The binder in this account, an antibody Fv, covered a surface made of strands and neighbouring loops on a PemK/MazF family toxin from a type II toxin-antitoxin system of Pedobacter. That surface mixed hydrophobic and aromatic side chains with charged ones. Nothing here was measured, and every structure and outcome is a computed prediction.

Target sequence: MPAYKRGDVLLVYFPFSDDPNQSKLRPAVLLEDSIDDHIVVKCTKTDVSKYGPCIKVNKGSSEYEDMGLWEPTYISITETAELKKHDIHSYLGECPESLIDKIDELCEKHKKGN

Starting design: VH: EVQLVESGGGLIQPGGSLRLSCAASGLTSGRYLMSWVRQAPGKGLEWVSVIDSFDETYYADSVKGRFTISRDNSKNTLYLQMNSLRAEDTAVYYCARPTYPGLSWGQGTLVTVSS VL: DIQMTQSPSSLSASVGDRVTITCQASQDIYDNLNWYQQKPGKAPKLLIYDIDDLDTGVPSRFSGSGSGTDFTFTISSLQPEDIATYYCQQYDDIRWTFGQGTRLEIK

Modelled complex:
């Protein structure tokens, strides 16, 4: 059975930060894929730029069409989760490597600035 | 821009076979979930089949054993092979790509099963 | 498959009326329920996702509520342009099944 890979856009059971025993289906980008752990960042339709660093993906870009999400899409790099395989519901699409590189750059900047 | 275009519909007699195609332009990966949804004239939407990113296939009970979903990733094309057709299979067949939160739809292709 | 039972199958109402449509799932689907509007000759259009979140550009007269297995779609004040068929749809399973639809007419 083929594994998920880095840059996949997945529909996942994303745990609530204030109640990790509960979760809700949310789109997320897979950043790390190991045997037992999957590190994801949350995607949202809502403009969350006032709450933290995010990347907006606009209509008409190749990134938008391949991700299987709304327009526009915000990738919130501070909303992360560590998931097991059973927390992954389905595959929606994928990010191109250029978008993954932007995510990595923003994550590094955020770690250094905070 | 992603476009889904169905083709292959037409008039067929009961017991016949027909193969529908869905060309998916603007998608760069063959790993997308793809689905067929149908709508009989004056009736509701009925999920028919889905193929997942691992090429696992699932069918509605009403078509199981008669219909086969498949795809050709080199052509970025989804197929629905329909065998042993019945009058109740008469519908507009939509190709759909499951996205979040909803479906991305094609325009549909009409299949009429009538003597 | 998860069966979605929608009620009523058809409905006539006057402009300005409050319209209510219900949907029942055969098993707990949590909040993984969408509502679509379909006008004749067109593909379905998403109105509400995740029970009560309006899609971009959808008027505020549309709303949704419920949880688990029982869900409600409401138009607070019916407008002439709301003539359509309405469908609930679950996505708790990758077999994205629909209710049978509710045909809404204006008196």
């Amino acid at each position: 059975m083929p594994a998920y890979k880095r840059g996949d856009v997945l529909l996942v059971y994303f745990p609530f930060s204030d109640d990790p025993n509960q979760s809700k289906l949310r789109p997320a980008v897979l950043l790390e894929d190991s045997i037992d752990d999957h590190i994801v960042v949350k995607c949202t339709k809502t403009d969350v730029s006032k709450y933290g660093p995010c990347i907006k993906v606009n209509k008409g870009s190749s990134e938008y069409e391949d991700m299987g999400l709304w327009e526009p899409t915000y990738i919130s790099i501070t909303e992360t989760a560590e998931l097991k395989k059973h927390d992954i519901h389905s595959y929606l699409g994928e990010c191109p490597e250029s978008l993954i590189d932007k995510i990595d750059e923003l994550c590094e900047k955020h770690k250094k600035g905070n | 821009e992603v476009q889904l275009v169905e083709s292959g519909g037409g008039l067929i007699q009961p017991g016949g076979s027909l193969r529908l195609s869905c060309a998916a332009s603007g998608l760069t990966s063959g790993r997308y979930l793809m689905s067929w949804v149908r709508q009989a004239p004056g009736k509701g939407l009925e999920w028919v089949s889905v193929i997942d990113s691992f090429d696992e296939t699932y069918y509605a009970d009403s078509v199981k054993g008669r219909f086969t979903i498949s795809r050709d990733n080199s052509k970025n094309t989804l197929y629905l092979q329909m065998n042993s057709l019945r009058a109740e299979d008469t519908a507009v067949y939509y190709c759909a790509r499951p996205t979040y939160p909803g479906l991305s739809w094609g325009q549909g292709t009409l299949v009429t099963v009538s003597s | 498959d998860i069966q979605m039972t929608q009620s009523p199958s058809s409905l006539s109402a006057s402009v300005g009326d409050r319209v209510t449509i219900t949907c029942q799932a055969s098993q707990d689907i949590y909040d993984n329920l969408n509502w679509y509007q379909q006008k004749p000759g067109k593909a379905p259009k998403l109105l509400i996702y995740d029970i009560d979140d309006l899609d971009t550009g959808v008027p505020s007269r549309f709303s949704g509520s419920g949880s688990g297995t029982d869900f409600t779609f409401t138009i607070s004040s019916l407008q002439p342009e709301d003539i359509a068929t309405y469908y609930c749809q679950q996505y708790d399973d990758i077999r994205w099944t629909f209710g049978q639809g509710t045909r809404l007419e204006i008196k």

Binder residues are labelled heavy or light, and numbering runs sequentially along each chain. Each step was made from, and compared with, the best design so far.

## Step 1

With heavy Ser53 to Leu, light Thr56 to Val and light Ile94 to Tyr, the predicted interface became far weaker. Heavy Ser53 had grazed target Tyr91, light Ile94 had rested against target His89, and light Thr56 had made no lasting contact. The mutant could not be placed reliably on the target. Added bulk at either contact may have caused crowding, but no single mutation could be blamed, and all were dropped.

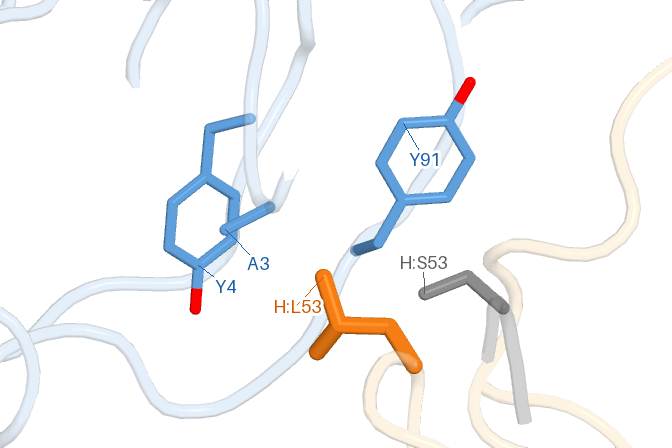
Heavy Ser53 to Leu near target Ala3, Tyr4 and Tyr91, with the old side chain gray, the new one orange and the target's residues blue. The close-ups each come from a single predicted structure, whose polar contacts are dashed; only those that persist from model to model count as bonds in the text.

## Step 2

Light Asp31 to Ser and light Asp55 to Glu were evaluated together, and the predicted effect on binding was neutral. Light Asp31 had formed a salt bridge with target Lys24, which serine only brushed, so that charge pair seemed to contribute little. Light position 55 had no consistent contact either way. Neither mutation was kept.

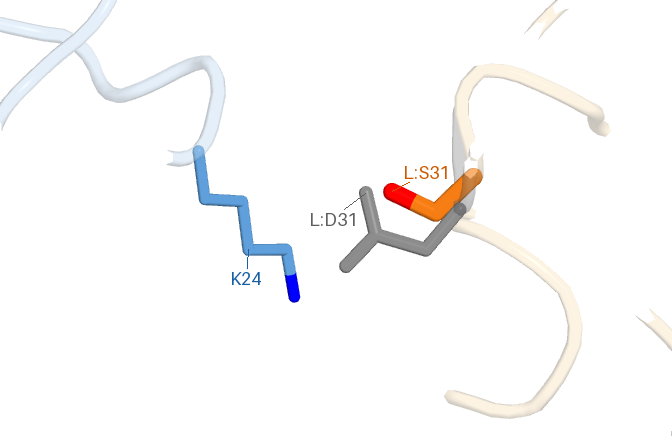
Light Asp31 to Ser beside target Lys24.

## Step 3

Predicted binding after heavy Phe54 to Asp and light Tyr91 to Phe improved. Heavy position 54 traded packing against target Met1 and Tyr4 for a salt bridge with target Lys85. Light Tyr91 had packed against target Leu11 and Leu25 and hydrogen-bonded through its backbone to target His89, whereas phenylalanine only skimmed the last two. The new charge pair was a plausible source of the gain, though neither mutation was tried alone. Both were carried forward.

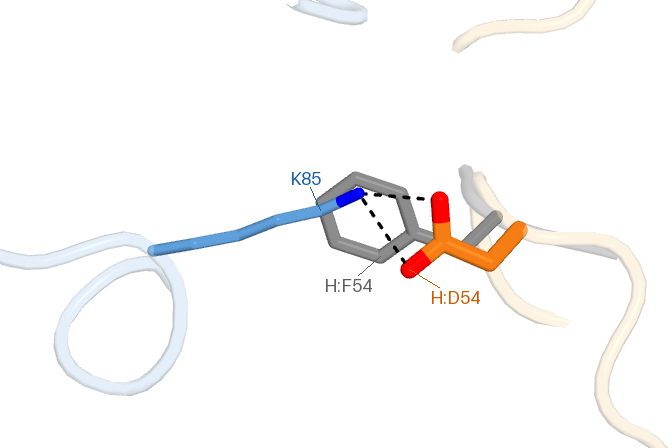
Heavy Phe54 to Asp with target Lys85, the old binder laid onto the new pose.

## Step 4

When heavy Tyr32 was changed to Gln, predicted affinity fell. The tyrosine had lain against target Tyr91, while glutamine made only glancing contact with target Asp66, Leu92 and Gly93. The binder shifted, gaining hydrogen bonds from heavy Thr28 to target Asp66 but losing the bridge to target Lys85 and the bond from heavy Arg97 to the target Leu92 backbone. The broad ring probably helped seat the binder, and it stayed.

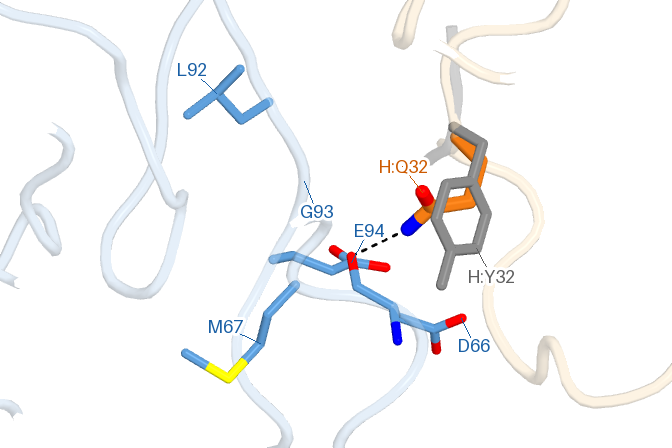
Heavy Tyr32 to Gln near target Asp66, Leu92 and Gly93, the old binder laid onto the new pose.

## Step 5

Introducing heavy Pro101 to Ser, light Asp53 to Leu and light Asp93 to Thr gave a steep decline in predicted binding. Heavy Pro101 had packed against target Trp70 and Glu71, light Asp53 had paired with target Lys45, and light Asp93 had grazed target Tyr13 and His89. No dependable model of the complex emerged. Losing the rigid proline ring or the salt bridge could have been responsible, and the set was discarded.

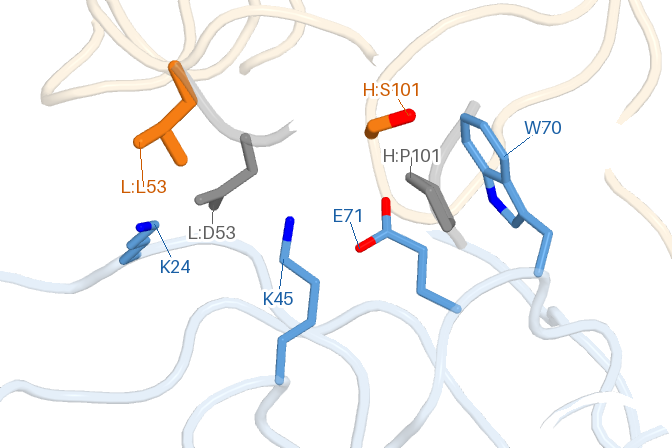
Heavy Pro101 to Ser and light Asp53 to Leu with target Lys24, Lys45, Trp70 and Glu71.

## Step 6

Under heavy Tyr32 to His, light Asp31 to Asn and light Asp93 to Ser, the modelled interface weakened. Histidine only brushed target Tyr91 and its surroundings, light Asn31 lost hold of target Lys24, and light position 93 remained marginal. The binder shifted again and lost the bridge to target Lys85. The resemblance to step 4 suggested that the smaller, more polar ring at heavy position 32 was the main cost. None of the three was kept.

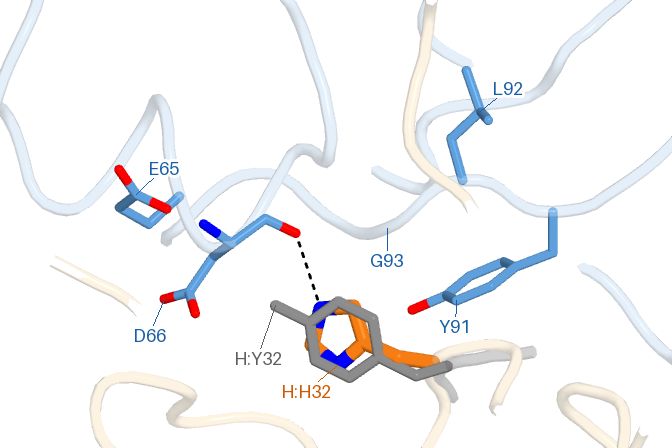
Heavy Tyr32 to His near target Glu65, Asp66 and Tyr91, the old binder laid onto the new pose.

## Step 7

For light Asp92 to Asn and light Ile94 to Leu, the computed effect on binding was unfavorable. Light position 92 lost its backbone hydrogen bond to target Tyr13, and leucine met target His89 more loosely than isoleucine had. The bridge to target Lys85 also disappeared. These conservative swaps may have altered how the light CDR3 loop sat, and both were dropped.

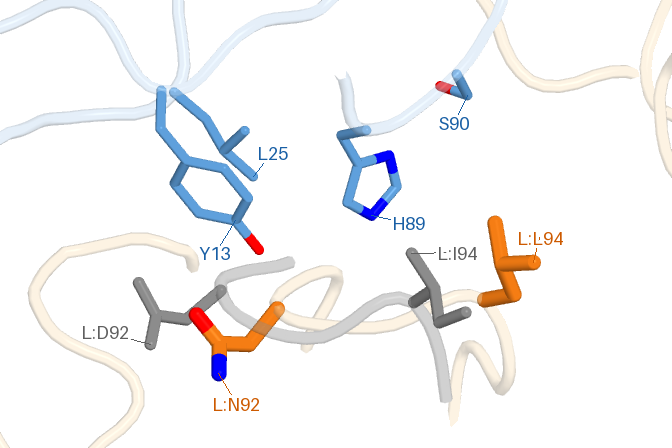
Light Asp92 to Asn and light Ile94 to Leu near target Tyr13, His89 and Ser90.

## Step 8

After heavy Pro98 to Met, the binder was predicted to hold the target better. Proline had packed against target Ser90, while the longer, flexible methionine reached target Leu92, a more natural hydrophobic partner. Heavy Thr28 gained hydrogen bonds to target Asp66, and heavy Val2 met target Glu65. The bridge to target Lys85 was lost, so improvement evidently did not require it. The mutation joined the best design so far.

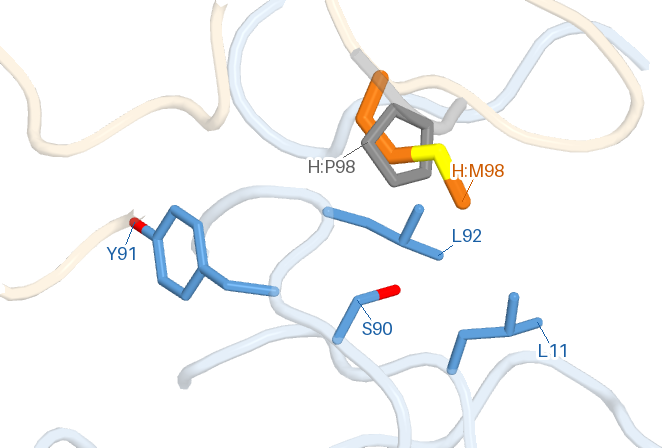
Heavy Pro98 to Met among target Leu11, Ser90, Tyr91 and Leu92.

## Step 9

The binder was modified through heavy Leu33 to Thr, heavy Ser53 to Ala and light Trp96 to Val, and its predicted affinity rose. Heavy Leu33 had scarcely reached target Ser90 and Tyr91. Threonine packed against the former and bonded to the backbone of the latter through both its own backbone and its hydroxyl, which suits an exposed strand edge. Heavy position 53 still lay against target Tyr91, light position 96 made no regular contact before or after, and the bridge to target Lys85 returned. Threonine was the likeliest contributor, though untested alone, and all three were carried forward.

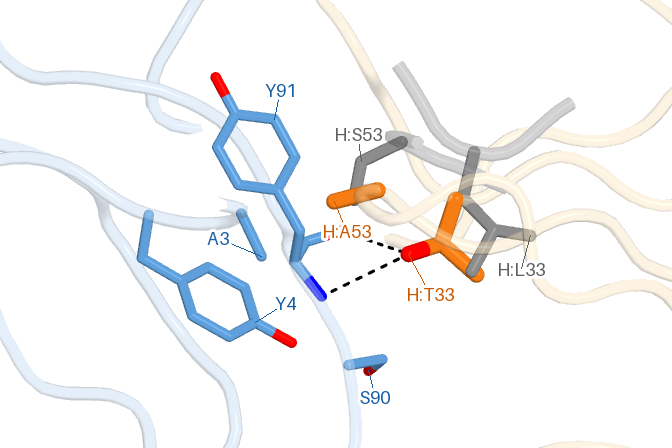
Heavy Leu33 to Thr and heavy Ser53 to Ala with target Ala3, Tyr4, Ser90 and Tyr91.

## Step 10

Introducing light Asp93 to Asn brought no real shift in predicted binding. A faint contact with target His89 became a hydrogen bond from the binder's backbone, but light Ile94 stopped packing there and heavy Arg31 stopped packing against target Ala3. These changes may have cancelled out, and the aspartate stayed.

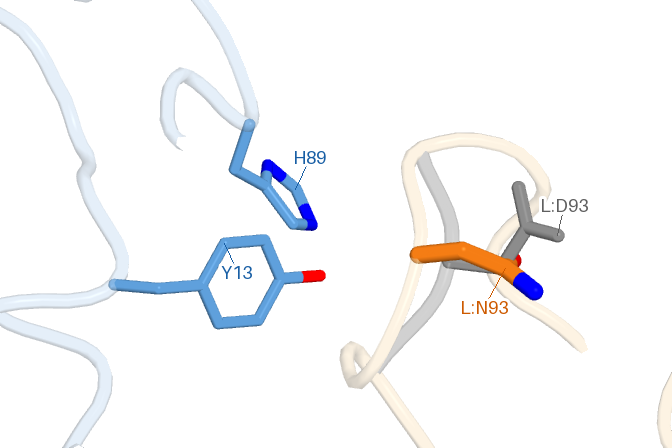
Light Asp93 to Asn near target Tyr13 and His89.

## Step 11

Under heavy Arg97 to Tyr, the predicted interface became weaker. Arginine had hydrogen-bonded to the backbones of target Asp66 and Leu92, while tyrosine merely grazed target Trp70. The bonds from heavy Thr28 to target Asp66 went too. A rigid ring presumably could not replace a long side chain with several hydrogen-bond donors, and the mutation was dropped.

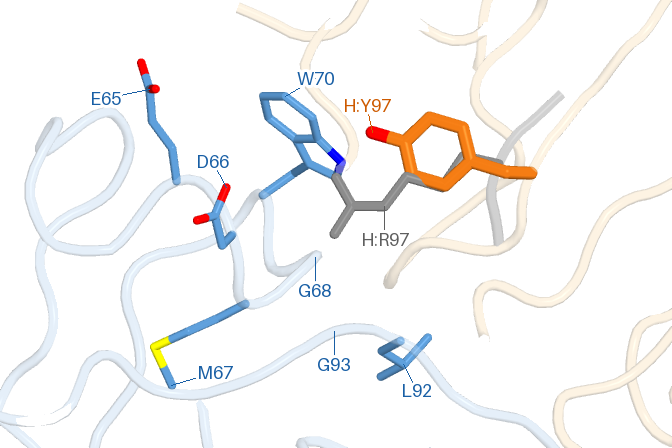
Heavy Arg97 to Tyr near target Asp66, Trp70 and Leu92.

## Step 12

Heavy Thr28 to Pro and light Ile94 to Val were assessed as a pair, and the prediction for binding was neutral. Proline gave up threonine's hydrogen bonds to target Asp66 and Glu94 but packed against both. Valine, beta-branched like isoleucine, kept the packing and backbone bond at target His89 while losing target Ser90. Packing seemed an adequate substitute at heavy position 28, but neither mutation was adopted.

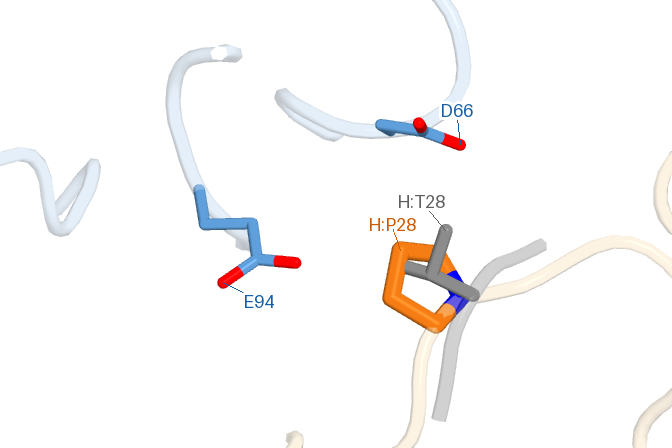
Heavy Thr28 to Pro beside target Asp66 and Glu94.

## Step 13

Modelled binding after heavy Thr28 to His and heavy Arg31 to Trp remained comparable. Histidine kept only the hydrogen bond to target Glu94, and tryptophan exchanged arginine's packing and hydrogen bond at target Ala3 for packing against target Pro2. Both positions appeared tolerant of quite different chemistry, and the best design so far stood.

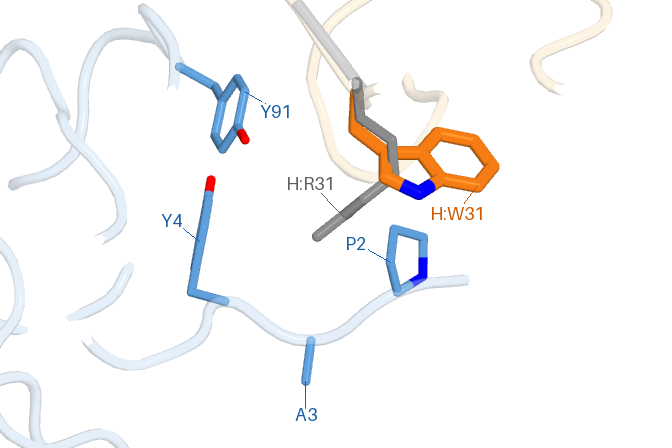
Heavy Arg31 to Trp near target Pro2, Ala3, Tyr4 and Tyr91.

## Step 14

With light Phe91 changed to Val, predicted affinity held steady. The ring, by now packed against target Leu11 and Leu25, gave way to a side chain that reached neither, while the backbone bond to target His89 survived. That bond may have mattered more than the ring. Valine was not carried forward.

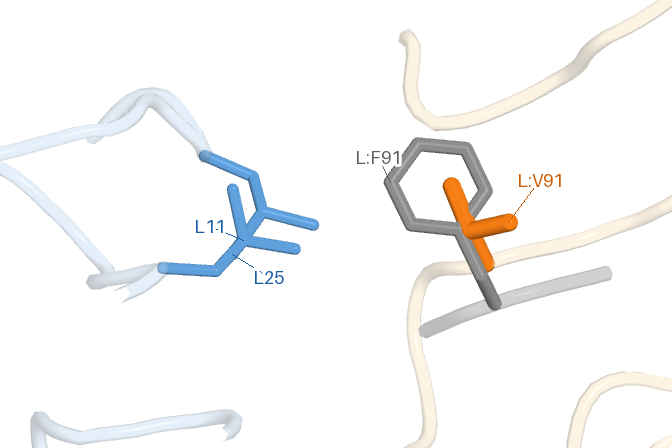
Light Phe91 to Val with target Leu11 and Leu25.

## Step 15

Introducing heavy Gly26 to Ala left predicted binding much as it was. Glycine had skimmed target Glu65 and Asp66, and alanine skimmed only the latter. Heavy Thr28 lost its backbone bond to target Asp66 at no apparent cost. A methyl group at this fringe seemed to offer nothing, and it was not kept.

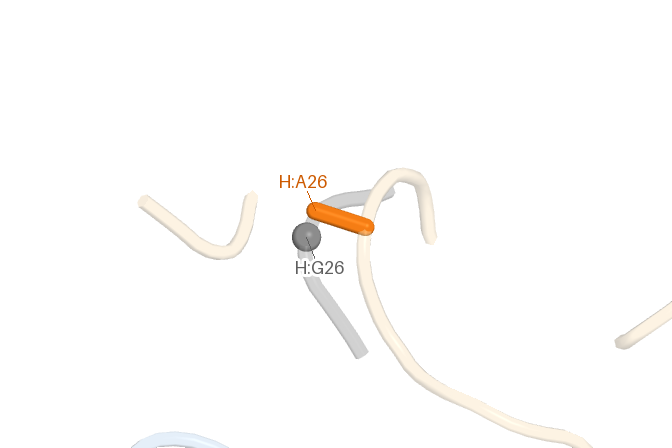
Heavy Gly26 to Ala, with no target residue close enough to be drawn.

## Step 16

Under heavy Arg97 to Val, the computed interface weakened. The short, nonpolar side chain lost the bonds to the target Asp66 and Leu92 backbones and found no replacement, and heavy Val2 left target Glu65. Together with step 11, this suggested that arginine's reach and hydrogen bonding both mattered, and it was retained.

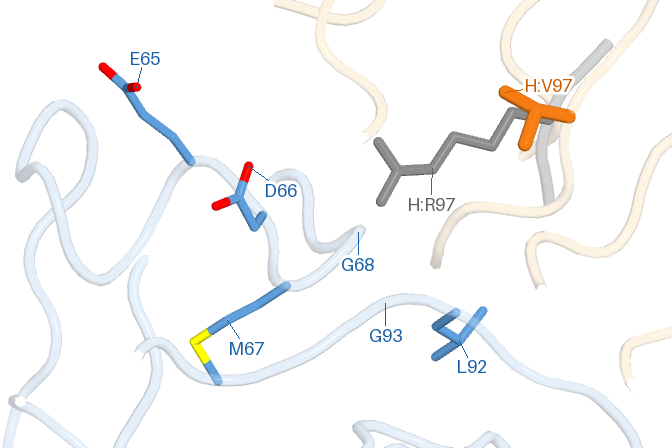
Heavy Arg97 to Val near target Asp66, Gly68 and Leu92.

## Step 17

Light Asp93 to Gln was evaluated, and its expected effect on binding was neutral. As with asparagine, a slight contact with target His89 became a backbone hydrogen bond, while heavy Arg31 lost its packing against target Ala3. The charge at light position 93 seemed unimportant, and the mutation was not adopted.

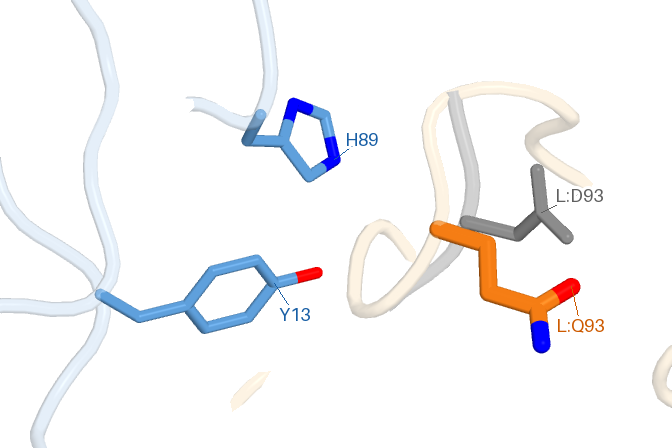
Light Asp93 to Gln near target Tyr13 and His89.

## The resulting design

The best design overall came from step 9. It carried heavy Thr33, Ala53, Asp54 and Met98 with light Phe91 and Val96, and was predicted to bind far better than the start, with a confidently modelled interface.

Final design: VH: EVQLVESGGGLIQPGGSLRLSCAASGLTSGRYTMSWVRQAPGKGLEWVSVIDADDETYYADSVKGRFTISRDNSKNTLYLQMNSLRAEDTAVYYCARMTYPGLSWGQGTLVTVSS VL: DIQMTQSPSSLSASVGDRVTITCQASQDIYDNLNWYQQKPGKAPKLLIYDIDDLDTGVPSRFSGSGSGTDFTFTISSLQPEDIATYYCQQFDDIRVTFGQGTRLEIK

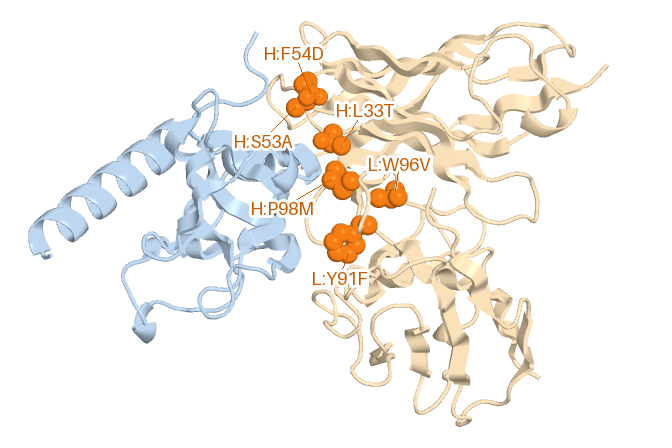
The whole final complex, with the target pale blue, the binder pale orange and the side chains that differ from the start as orange spheres.

## What the target wants

The predictions favored a binder anchored along the target strand from His89 to Gly93. The best support was for tyrosine at heavy 32 against target Tyr91, arginine at heavy 97 bonding to the target Asp66 and Leu92 backbones, and a flexible hydrophobic methionine at heavy 98 against target Leu92. Threonine at heavy 33, a small residue at heavy 53 and aspartate at heavy 54 facing target Lys85 were favored as parts of combinations. Heavy Tyr100, never varied, covered target Leu11 and Pro27, while light Asp92 and a beta-branched residue at light 94 held target Tyr13 and His89.

Heavy 26, 28 and 31 and light 31, 91 and 93 tolerated substitution without predicted gain. The predictions argued against replacing heavy Tyr32 or Arg97. Less certainly, since these mutations came in groups, they disfavored bulk at heavy 53, leucine or tyrosine at light 94, and the loss of heavy Pro101, light Asp53 or light Asp92.